The target was the ATP synthase epsilon chain from a Thermoleophilia bacterium.

Target sequence: MAEFTLFPAKVVTPEGIAFDGEVQQLEVTSSAGGLGILARRSPVVADLKMGHIRAQLADGSWKVWASAEGFAQASDSTATIVVEDAIALQDIVASTATEWAQTGRERLAAAGDDVAEAKAAAHEVAWGEHLLALQGTETLTKH

Starting minibinder: SSAEEELRAEFFEKMRRLMREMKEELREYREEIEEGEGDEEELEEFARELARRLERLDEKMDEAIEEYAEALEELQ

In silico complex, binder last:
């Protein structure tokens, strides 16, 4: 039995629409901290930082993504989340995330005075490490 | 692919532009409420104008998302 009113939500990534369905609530990582979204809220637009997206389905279960930067928009009746990268928690592969972080460290070491490259490389390190930190975190898929 | 990268860049640029517009509308509304010493009717009209503008931006966002999803499928 759903505890909260269901509302339509979308999660959009560079791969396309990762989720399009009804949810009881959403939780995202805003630049100002954790942000919960329920039905019938005042309009909000939030910038998102590296973190996670949690969506509670009608049956009470949760879908969870590790997420990069983006935004969340919610209106009275719907919500949309658009992020520059995301991976479902169950799809994180530790060896792949480790290689990602290591590639980023090598790029950073090679960047020299190239500020844009150094910044991109540091982000790649942060993303890989973020995925490793979230891997296997069952508490995000529960209450 | 280069085509996917260009499509993605255009989509996220459009999304960032729409989000900036929505933020600006919300900020202007907040400022009018804080400065509003006008009568109740003037404040209600301003709220209706805000709702209309946000609805239009939301529609543009939904259209852009659907167009992006369709374009990705065509490239695959």
């Amino acid at each position: 039995m759903a505890e909260f009113t269901l509302f339509p939500a979308k999660v959009v990534t560079p791969e396309g629409i990762a989720f399009d369905g009804e949810v009881q609530q959403l939780e995202v990582t805003s630049s100002a901290g954790g942000l919960g979204i329920l039905a019938r809220r005042s309009p909000v637009v939030a910038d998102l930082k590296m973190g996670h997206i949690r969506a509670q389905l009608a049956d009470g279960s949760w879908k969870v993504w590790a997420s990069a930067e983006g935004f969340a928009q919610a209106s009275d009746s719907t919500a949309t989340i658009v992020v520059e990268d995301a991976i479902a928690l169950q799809d994180i592969v530790a060896s792949t995330a480790t290689e990602w972080a290591q590639t980023g460290r090598e790029r950073l070491a090679a960047a020299g005075d190239d500020v844009a490259e150094a910044k991109a490389a540091a982000h790649e390190v942060a993303w890989g490490e973020h995925l490793l930190a979230l891997q296997g975190t069952e508490t995000l898929t529960k209450h | 692919s280069s085509a996917e990268e260009e499509l993605r860049a255009e989509f996220f640029e459009k999304m960032r532009r729409l989000m900036r517009e929505m933020k600006e509308e919300l900020r202007e509304y907040r400022e009018e409420i804080e400065e509003g010493e006008g009568d109740e009717e003037e404040l209600e009209e301003f709220a209706r104008e805000l709702a209309r503008r946000l609805e239009r931006l939301d529609e543009k966002m939904d259209e852009a998302i659907e167009e992006y999803a369709e374009a990705l499928e065509e490239l695959q």

Every structure and binding outcome here came from prediction, not from measurement.

The first design was Phe11Trp+Met19Ile+Leu72Ser. In the binder's first helix, Phe11 lay against target Val12, and Met19 against target Val45 and Phe71; Leu72, in the second helix, grazed the target's Pro14 loop. By the model's reckoning, this variant was a far weaker binder than the starting design, our template. No reliable pose emerged, so the loss could not be traced to any one change.

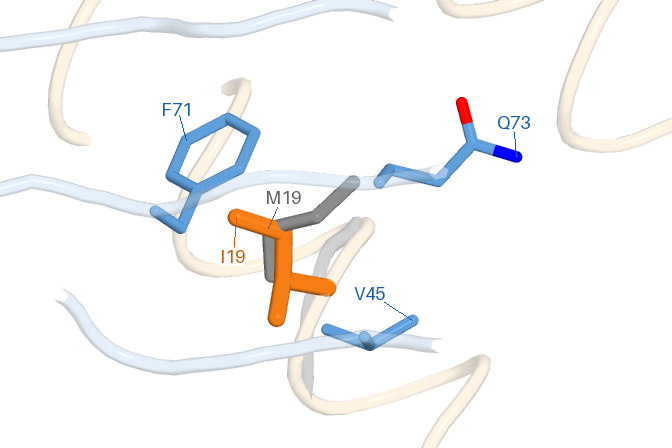
Met19Ile laid onto the template's pose, with the old side chain gray, the new one orange, and target Val45, Phe71 and Gln73 blue. Throughout, dashed lines are the polar contacts of just the one model drawn; the description keeps to bonds found in a majority of the models.

Next came Glu4Arg, early in the first helix, where the glutamate had no lasting partner. The thing to know about this change is that it strengthened the predicted interaction. The arginine formed a salt bridge with target Glu15, and binder Leu26 picked up target Val44. Replacing a negative charge near an acidic loop with a side chain able to engage it probably helped. This design became the template.

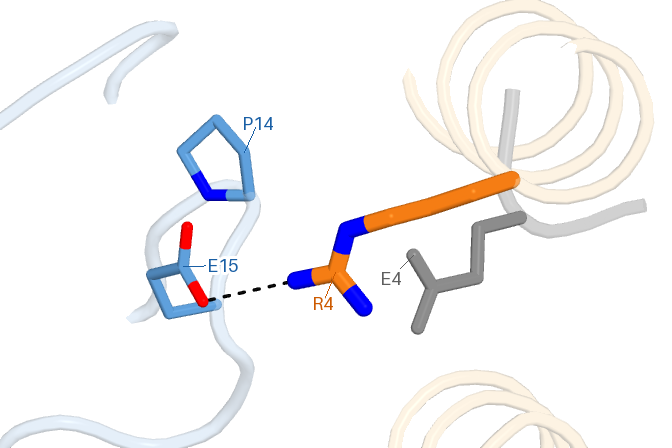
Glu4Arg beside target Pro14 and Glu15.

Phe12Leu changed a first-helix ring that rested on target Pro14, Val82, Val83 and Glu84. As a variant of the template, it was predicted to be a much weaker binder. Leucine kept only Pro14, the pose shifted, and binder Met15, Met19 and Met61 lost contacts too. Apparently a smaller hydrophobic group could not span the gap from loop to strand.

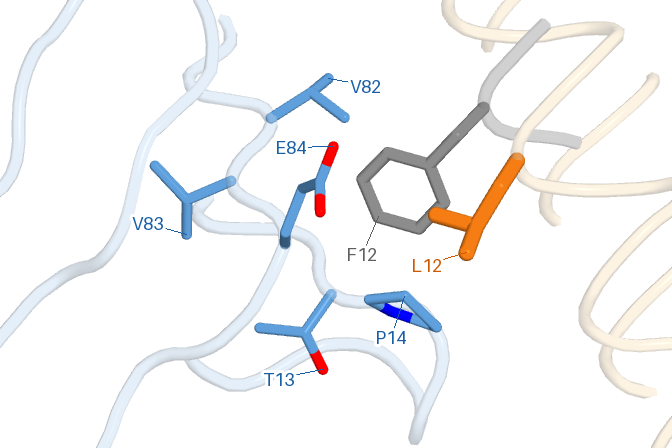
Phe12Leu with target Pro14, Val82, Val83 and Glu84.

In Phe11Thr+Asp58Asn, the old phenylalanine touched target Val12 and Val82, while the aspartate, on the second helix, just brushed target Gln73 and Thr78. Computed binding was far worse than the template's, and no dependable pose was found. Putting a small polar group against the valines was the likelier cause, although this pair did not isolate it.

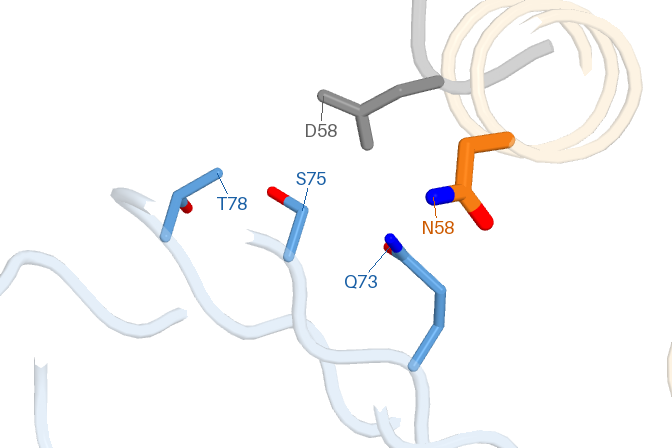
Asp58Asn near target Gln73, Ser75 and Thr78.

Arg8Gly removed a first-helix side chain that leaned on target Pro14. Against the target, this form was predicted to perform far worse than the template. Glycine hardly reached the proline, and the packing rearranged, with binder Met15 and Met61 leaving target Phe71. The arginine had probably steadied the binder on the loop, and glycine also tends to loosen a helix.

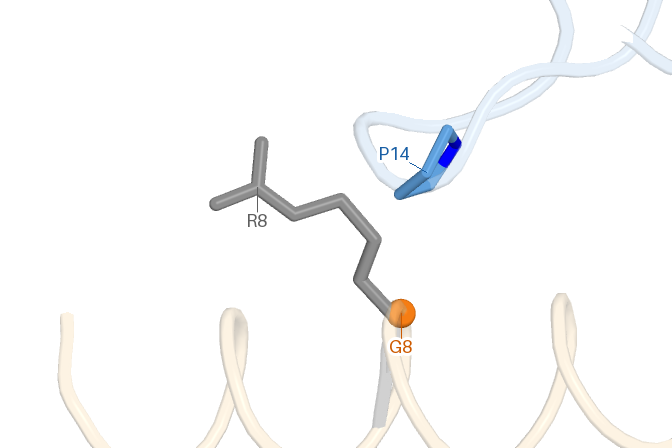
Arg8Gly at target Pro14, with the old binder laid onto the new pose.

Phe12Trp returned to the ring between target Pro14 and the stretch from Val82 to Glu84. By the model's reckoning, it was a much weaker binder than the template. Tryptophan held that stretch and reached target Gly70, but let go of Pro14. Together with the leucine result, this suggested a site closely matched to phenylalanine's shape.

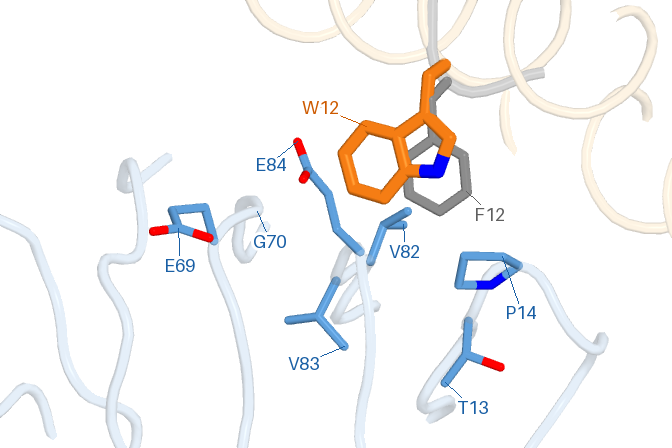
Phe12Trp among target Pro14, Gly70, Val82, Val83 and Glu84.

Met15Glu, a turn further along, changed a residue lying on target Phe71 and Val82. It greatly weakened the predicted interaction, and the binder could no longer be placed with confidence. A carboxylate there would presumably have had to shed water without finding a compensating partner.

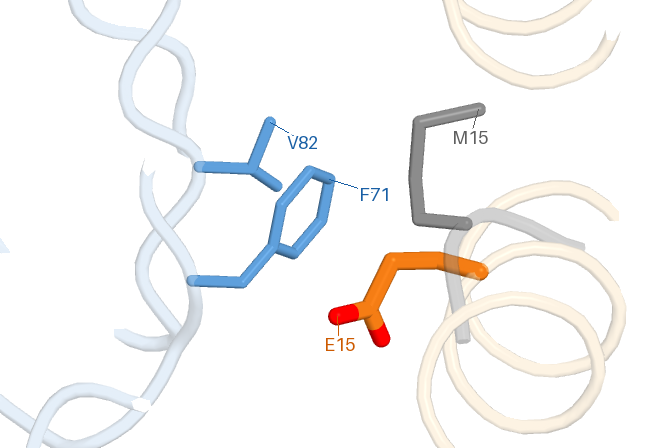
Met15Glu with target Phe71 and Val82.

Arg16Lys+Met19Phe+Leu26Ile ran along the first helix. Arg16 had paired with target Glu84, Met19 had touched target Val45 and Phe71, and Leu26 target Pro43 and Val44. This variant was modelled as a stronger binder than the template. Phe19 kept the methionine's partners and added target Ala72, Gln73 and Val82. Lys16 traded the salt bridge for target Phe71, and Ile26 kept the leucine's neighbors. Binder Asp58 gained a hydrogen bond to target Gln73, while binder Met15 lost its packing. The ring's broader coverage of the strands was a plausible reason, though it was not tested alone. All three changes entered the template.

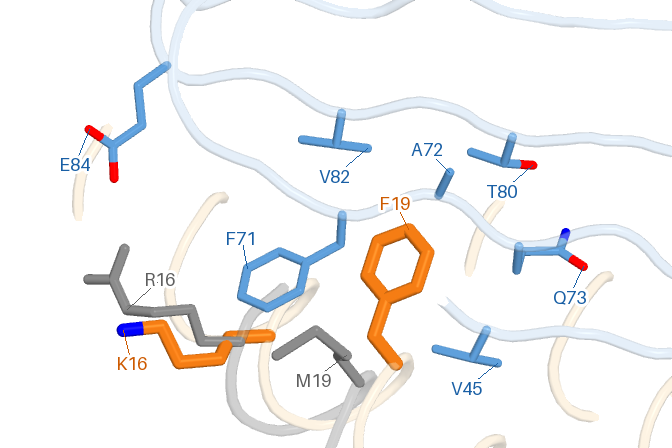
Met19Phe and Arg16Lys with target Val45, Phe71, Ala72, Gln73, Val82 and Glu84.

In Arg8Gly+Phe12Met+Met61Arg, the first two positions shared target Pro14, with Phe12 also covering target Val82 to Glu84, and second-helix Met61 touched target Gln73. Predicted binding was worse than the template's. Met12 kept the ring's partners and Arg61 hydrogen-bonded to Gln73, but Gly8 scarcely met Pro14, and binder Phe19 lost target Val45 and Ala72. The new polar contacts seemingly did not repay the lost packing.

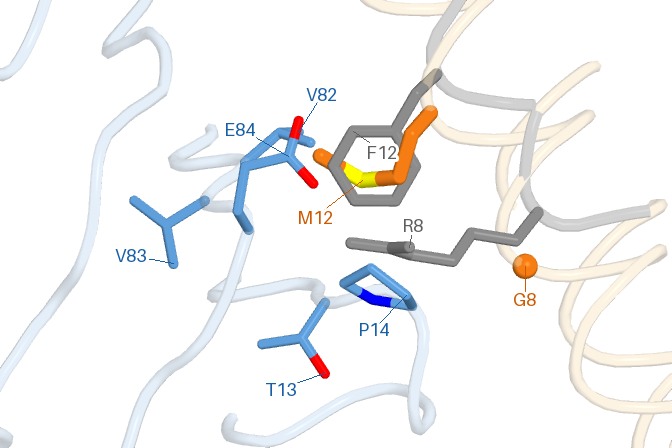
Phe12Met and Arg8Gly around target Pro14, Val82, Val83 and Glu84.

Then came Lys23Glu+Asp58Asn. The lysine had rested on target Val45 and paired with target Asp47, and the aspartate had hydrogen-bonded to target Gln73. This form was computed to perform better than the template. Glu23 stayed on Val45, binder Arg20 took over the bridge to Asp47, and Asn58 bonded to both target Gln73 and Ser75. Binder Phe19 added target Thr80, and binder Arg4 regained its bridge to target Glu15. An amide can donate as well as accept hydrogen bonds, which may have suited this polar patch, but neither change was isolated. Both joined the template.

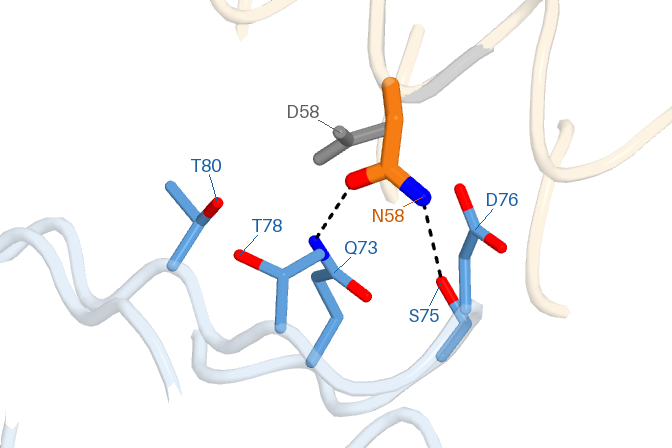
Asp58Asn with target Gln73, Ser75, Asp76, Thr78 and Thr80.

Phe19Met+Leu54Phe involved the ring spread over the target's strands and a second-helix leucine on target Pro43 and Ser75. By the model's reckoning, this variant bound far more weakly than the template. Met19 gave up target Ala72, Thr80 and Val82, while Phe54 added target Val45 and Gln73, and binder Glu23 came close to the like charge of target Asp47. A ring at 54 apparently could not replace one at 19.

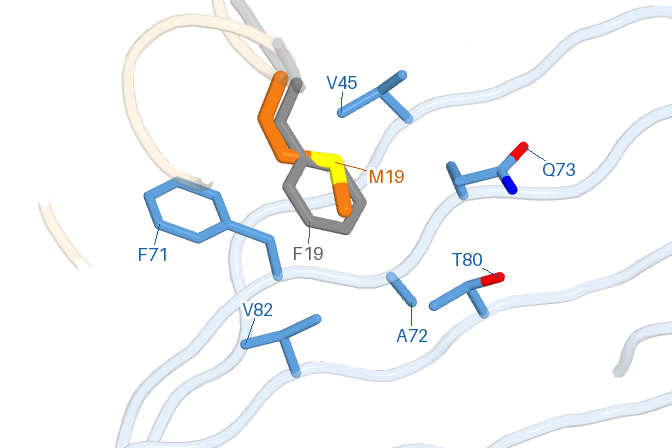
Phe19Met over target Val45, Phe71, Ala72, Gln73, Thr80 and Val82.

Phe11Ile changed only the ring on target Val12. The thing to know is that it sharply weakened the modelled interaction. As with the designs carrying tryptophan or threonine here, no trustworthy pose remained. Hydrophobicity alone seemed insufficient, and phenylalanine's particular size and flat shape probably mattered.

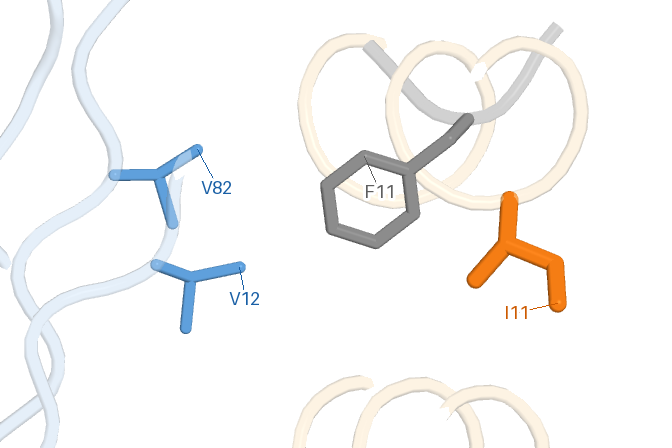
Phe11Ile beside target Val12 and Val82.

Glu34Ala+Leu43Ala+Arg53Lys altered binder residues on both helices, none in steady contact with the target. As a variant of the template, it was predicted to be about equally effective. The new side chains also stayed off the target, which probably explained the tolerance. Binder Arg30 gained a hydrogen bond to the backbone of target Pro43, without evident benefit, and the template stayed as it was.

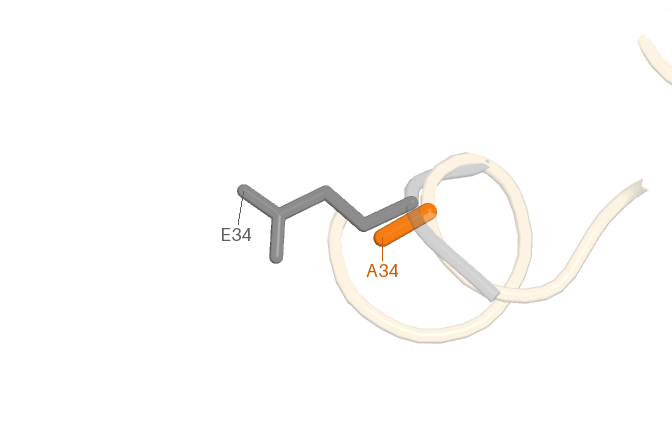
Glu34Ala, with no target residue near enough to draw.

Glu34Ala was then tried alone, again replacing a side chain with no regular target partner. Computed binding was on par with the template's. The alanine found no partner either, and binder Ala69 slipped off target Ile17 at no apparent cost. The change was not kept.

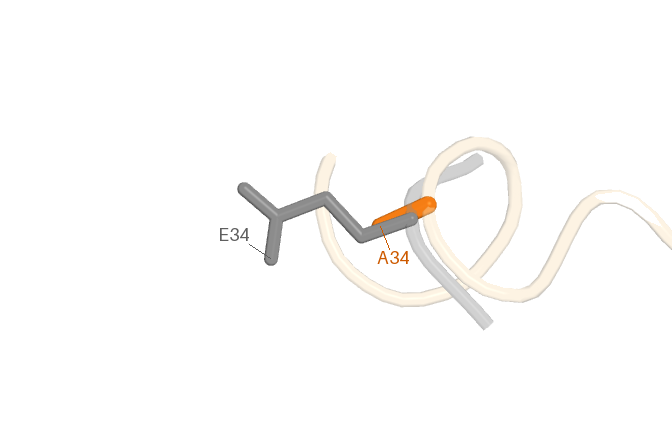
The single change Glu34Ala, with no target residue in range.

Arg8Gly+Glu23Asn replaced side chains resting on target Pro14 and Val45, respectively. Against the target, this form was expected to perform far worse than the template. Both new residues made only glancing contact, binder Arg4 lost its salt bridge, and binder Lys16 left target Phe71. Since Arg8Gly had been costly alone, it could have explained much of the loss.

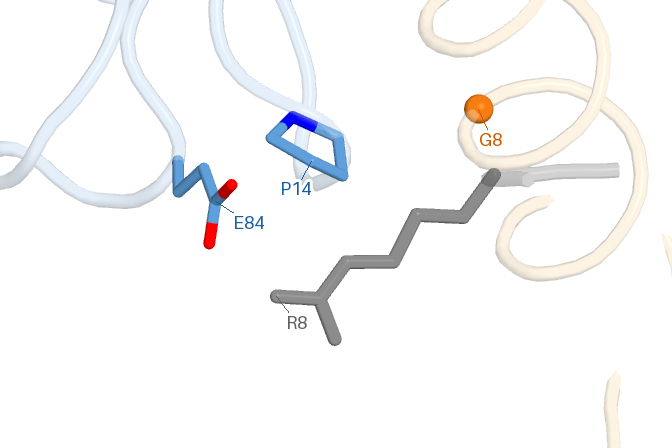
Arg8Gly with target Pro14 and Glu84.

In Arg4Asn+Phe12Tyr+Ile65Gly, the arginine had paired with target Glu15, the phenylalanine had linked target Pro14 with Val82 to Glu84, and the second-helix isoleucine had covered target Lys10, Val12 and Ile17. The model reckoned this a much weaker binder than the template. It adopted a different pose, with Asn4 and Gly65 disengaged and Tyr12 only skimming Pro14 and Glu15. Several supports went together, so their shares of the loss were unclear.

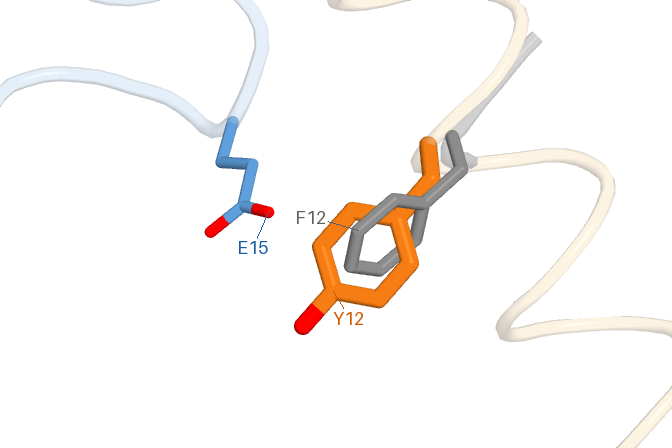
Phe12Tyr near target Glu15, with the old binder laid onto the new pose.

Met22Leu+Leu54Ser+Tyr68Arg spanned both helices. Met22 had touched target Val45 and Gln73, Leu54 target Pro43 and Ser75, and Tyr68 had lain on target Pro14 while hydrogen-bonding to its backbone. These changes greatly weakened the predicted interaction. Leu22 and Arg68 preserved those contacts, and Ser54 bonded to Gln73 in place of the old packing. However, binder Phe12 left Pro14, Phe19 left target Thr80, and Asn58 lost Ser75. Keeping local partners evidently did not preserve the wider fit.

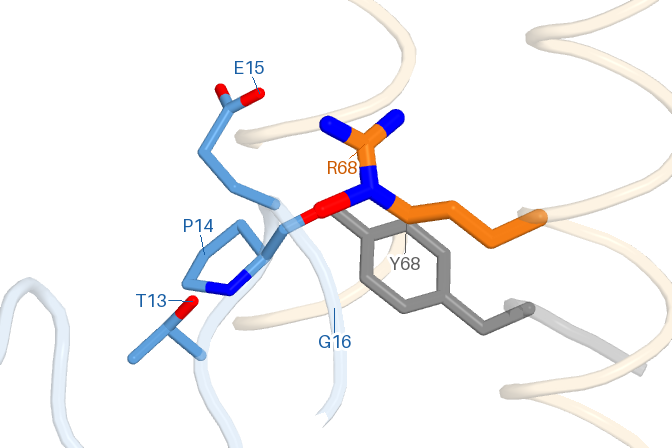
Tyr68Arg beside target Thr13, Pro14, Glu15 and Gly16.

In Arg4Tyr+Glu55Tyr+Ala69Val, Arg4 had bridged to target Glu15, Glu55 had sat near the like charge of target Asp76, and Ala69 had touched target Ile17. This variant was modelled as about as effective as the template. Tyr4 hydrogen-bonded to the backbone of target Pro14, Tyr55 grazed Asp76, and Val69 stayed on Ile17. The new bond and reduced repulsion may have offset the lost salt bridge. The template was retained.

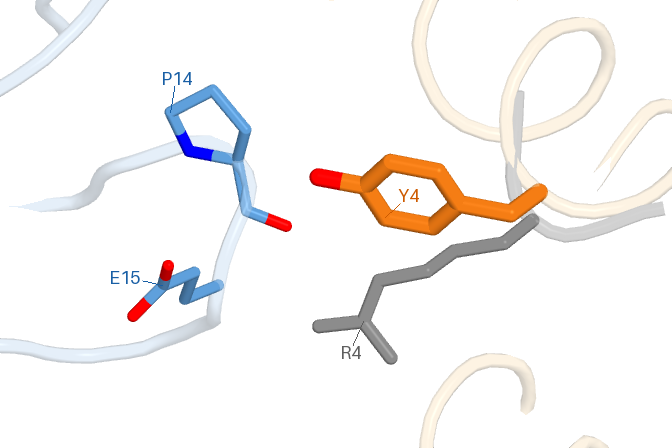
Arg4Tyr at target Pro14 and Glu15.

Lys16Arg+Ile65Leu+Tyr68Ala changed the lysine on target Phe71, the isoleucine on target Lys10, Val12 and Ile17, and the tyrosine on target Pro14. Predicted binding was far worse than the template's. Arg16 kept Phe71, but Leu65 lost Lys10 and Ala68 made no lasting contact. Losing the tyrosine's packing and hydrogen bond was a likely contributor, though it was never tested alone.

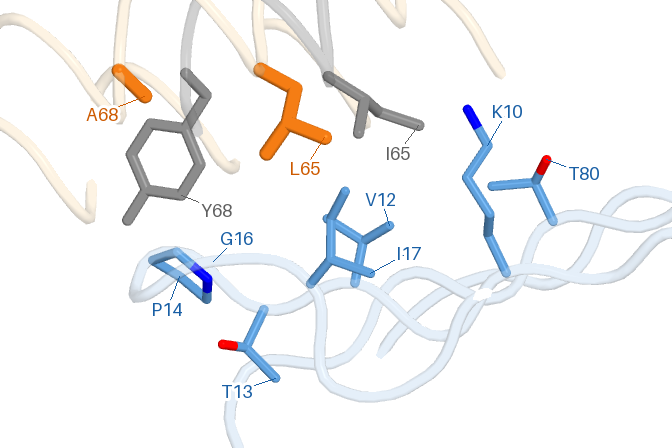
Ile65Leu and Tyr68Ala with target Lys10, Val12, Pro14 and Ile17.

The best design overall therefore carried Glu4Arg+Arg16Lys+Met19Phe+Lys23Glu+Leu26Ile+Asp58Asn. It was predicted to bind far better than the start, with a confidently modelled interface.

Final sequence: SSAREELRAEFFEKMKRLFREMEEEIREYREEIEEGEGDEEELEEFARELARRLERLNEKMDEAIEEYAEALEELQ

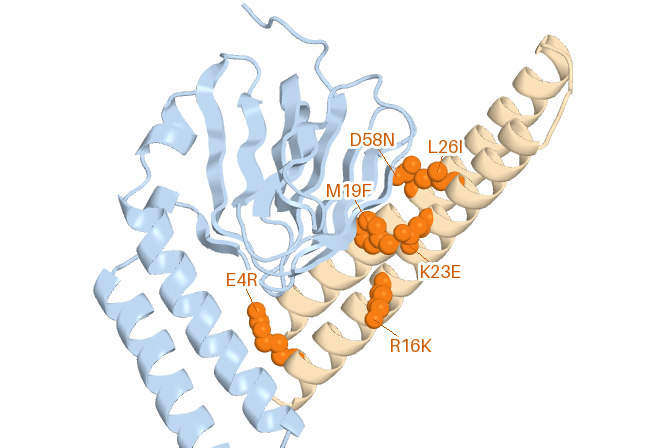
The whole final complex, with the target pale blue, the binder pale orange, and side chains that differ from the start as orange spheres.

So what did this target want? The predictions favored well-fitted aromatic rings on the binder's first helix: Phe11 on target Val12, Phe12 between target Pro14 and Val82 to Glu84, and Phe19 across the strands around target Phe71. Single changes supported the first two, while the case for Phe19 rested on combinations. Binder Met22, Ile26 and Leu54 extended the hydrophobic packing over target Pro43 to Val45, and binder Ile65 covered target Val12 and Ile17.

Around that core, the predictions favored long side chains reaching the target's Pro14 loop, namely binder Arg8, Tyr68 and an arginine, or perhaps a tyrosine, at position 4. The preferred design also offered an amide at binder position 58 to target Gln73 and Ser75, and complementary charges, with binder Arg20 on target Asp47 and binder Asp62 on target Lys10.

They disfavored glycine at binder position 8, a negative charge at 15, and every replacement tried at 11 and 12, whether larger or smaller. Changes away from the interface brought no predicted gain, and new polar contacts did not rescue designs that had lost their central packing.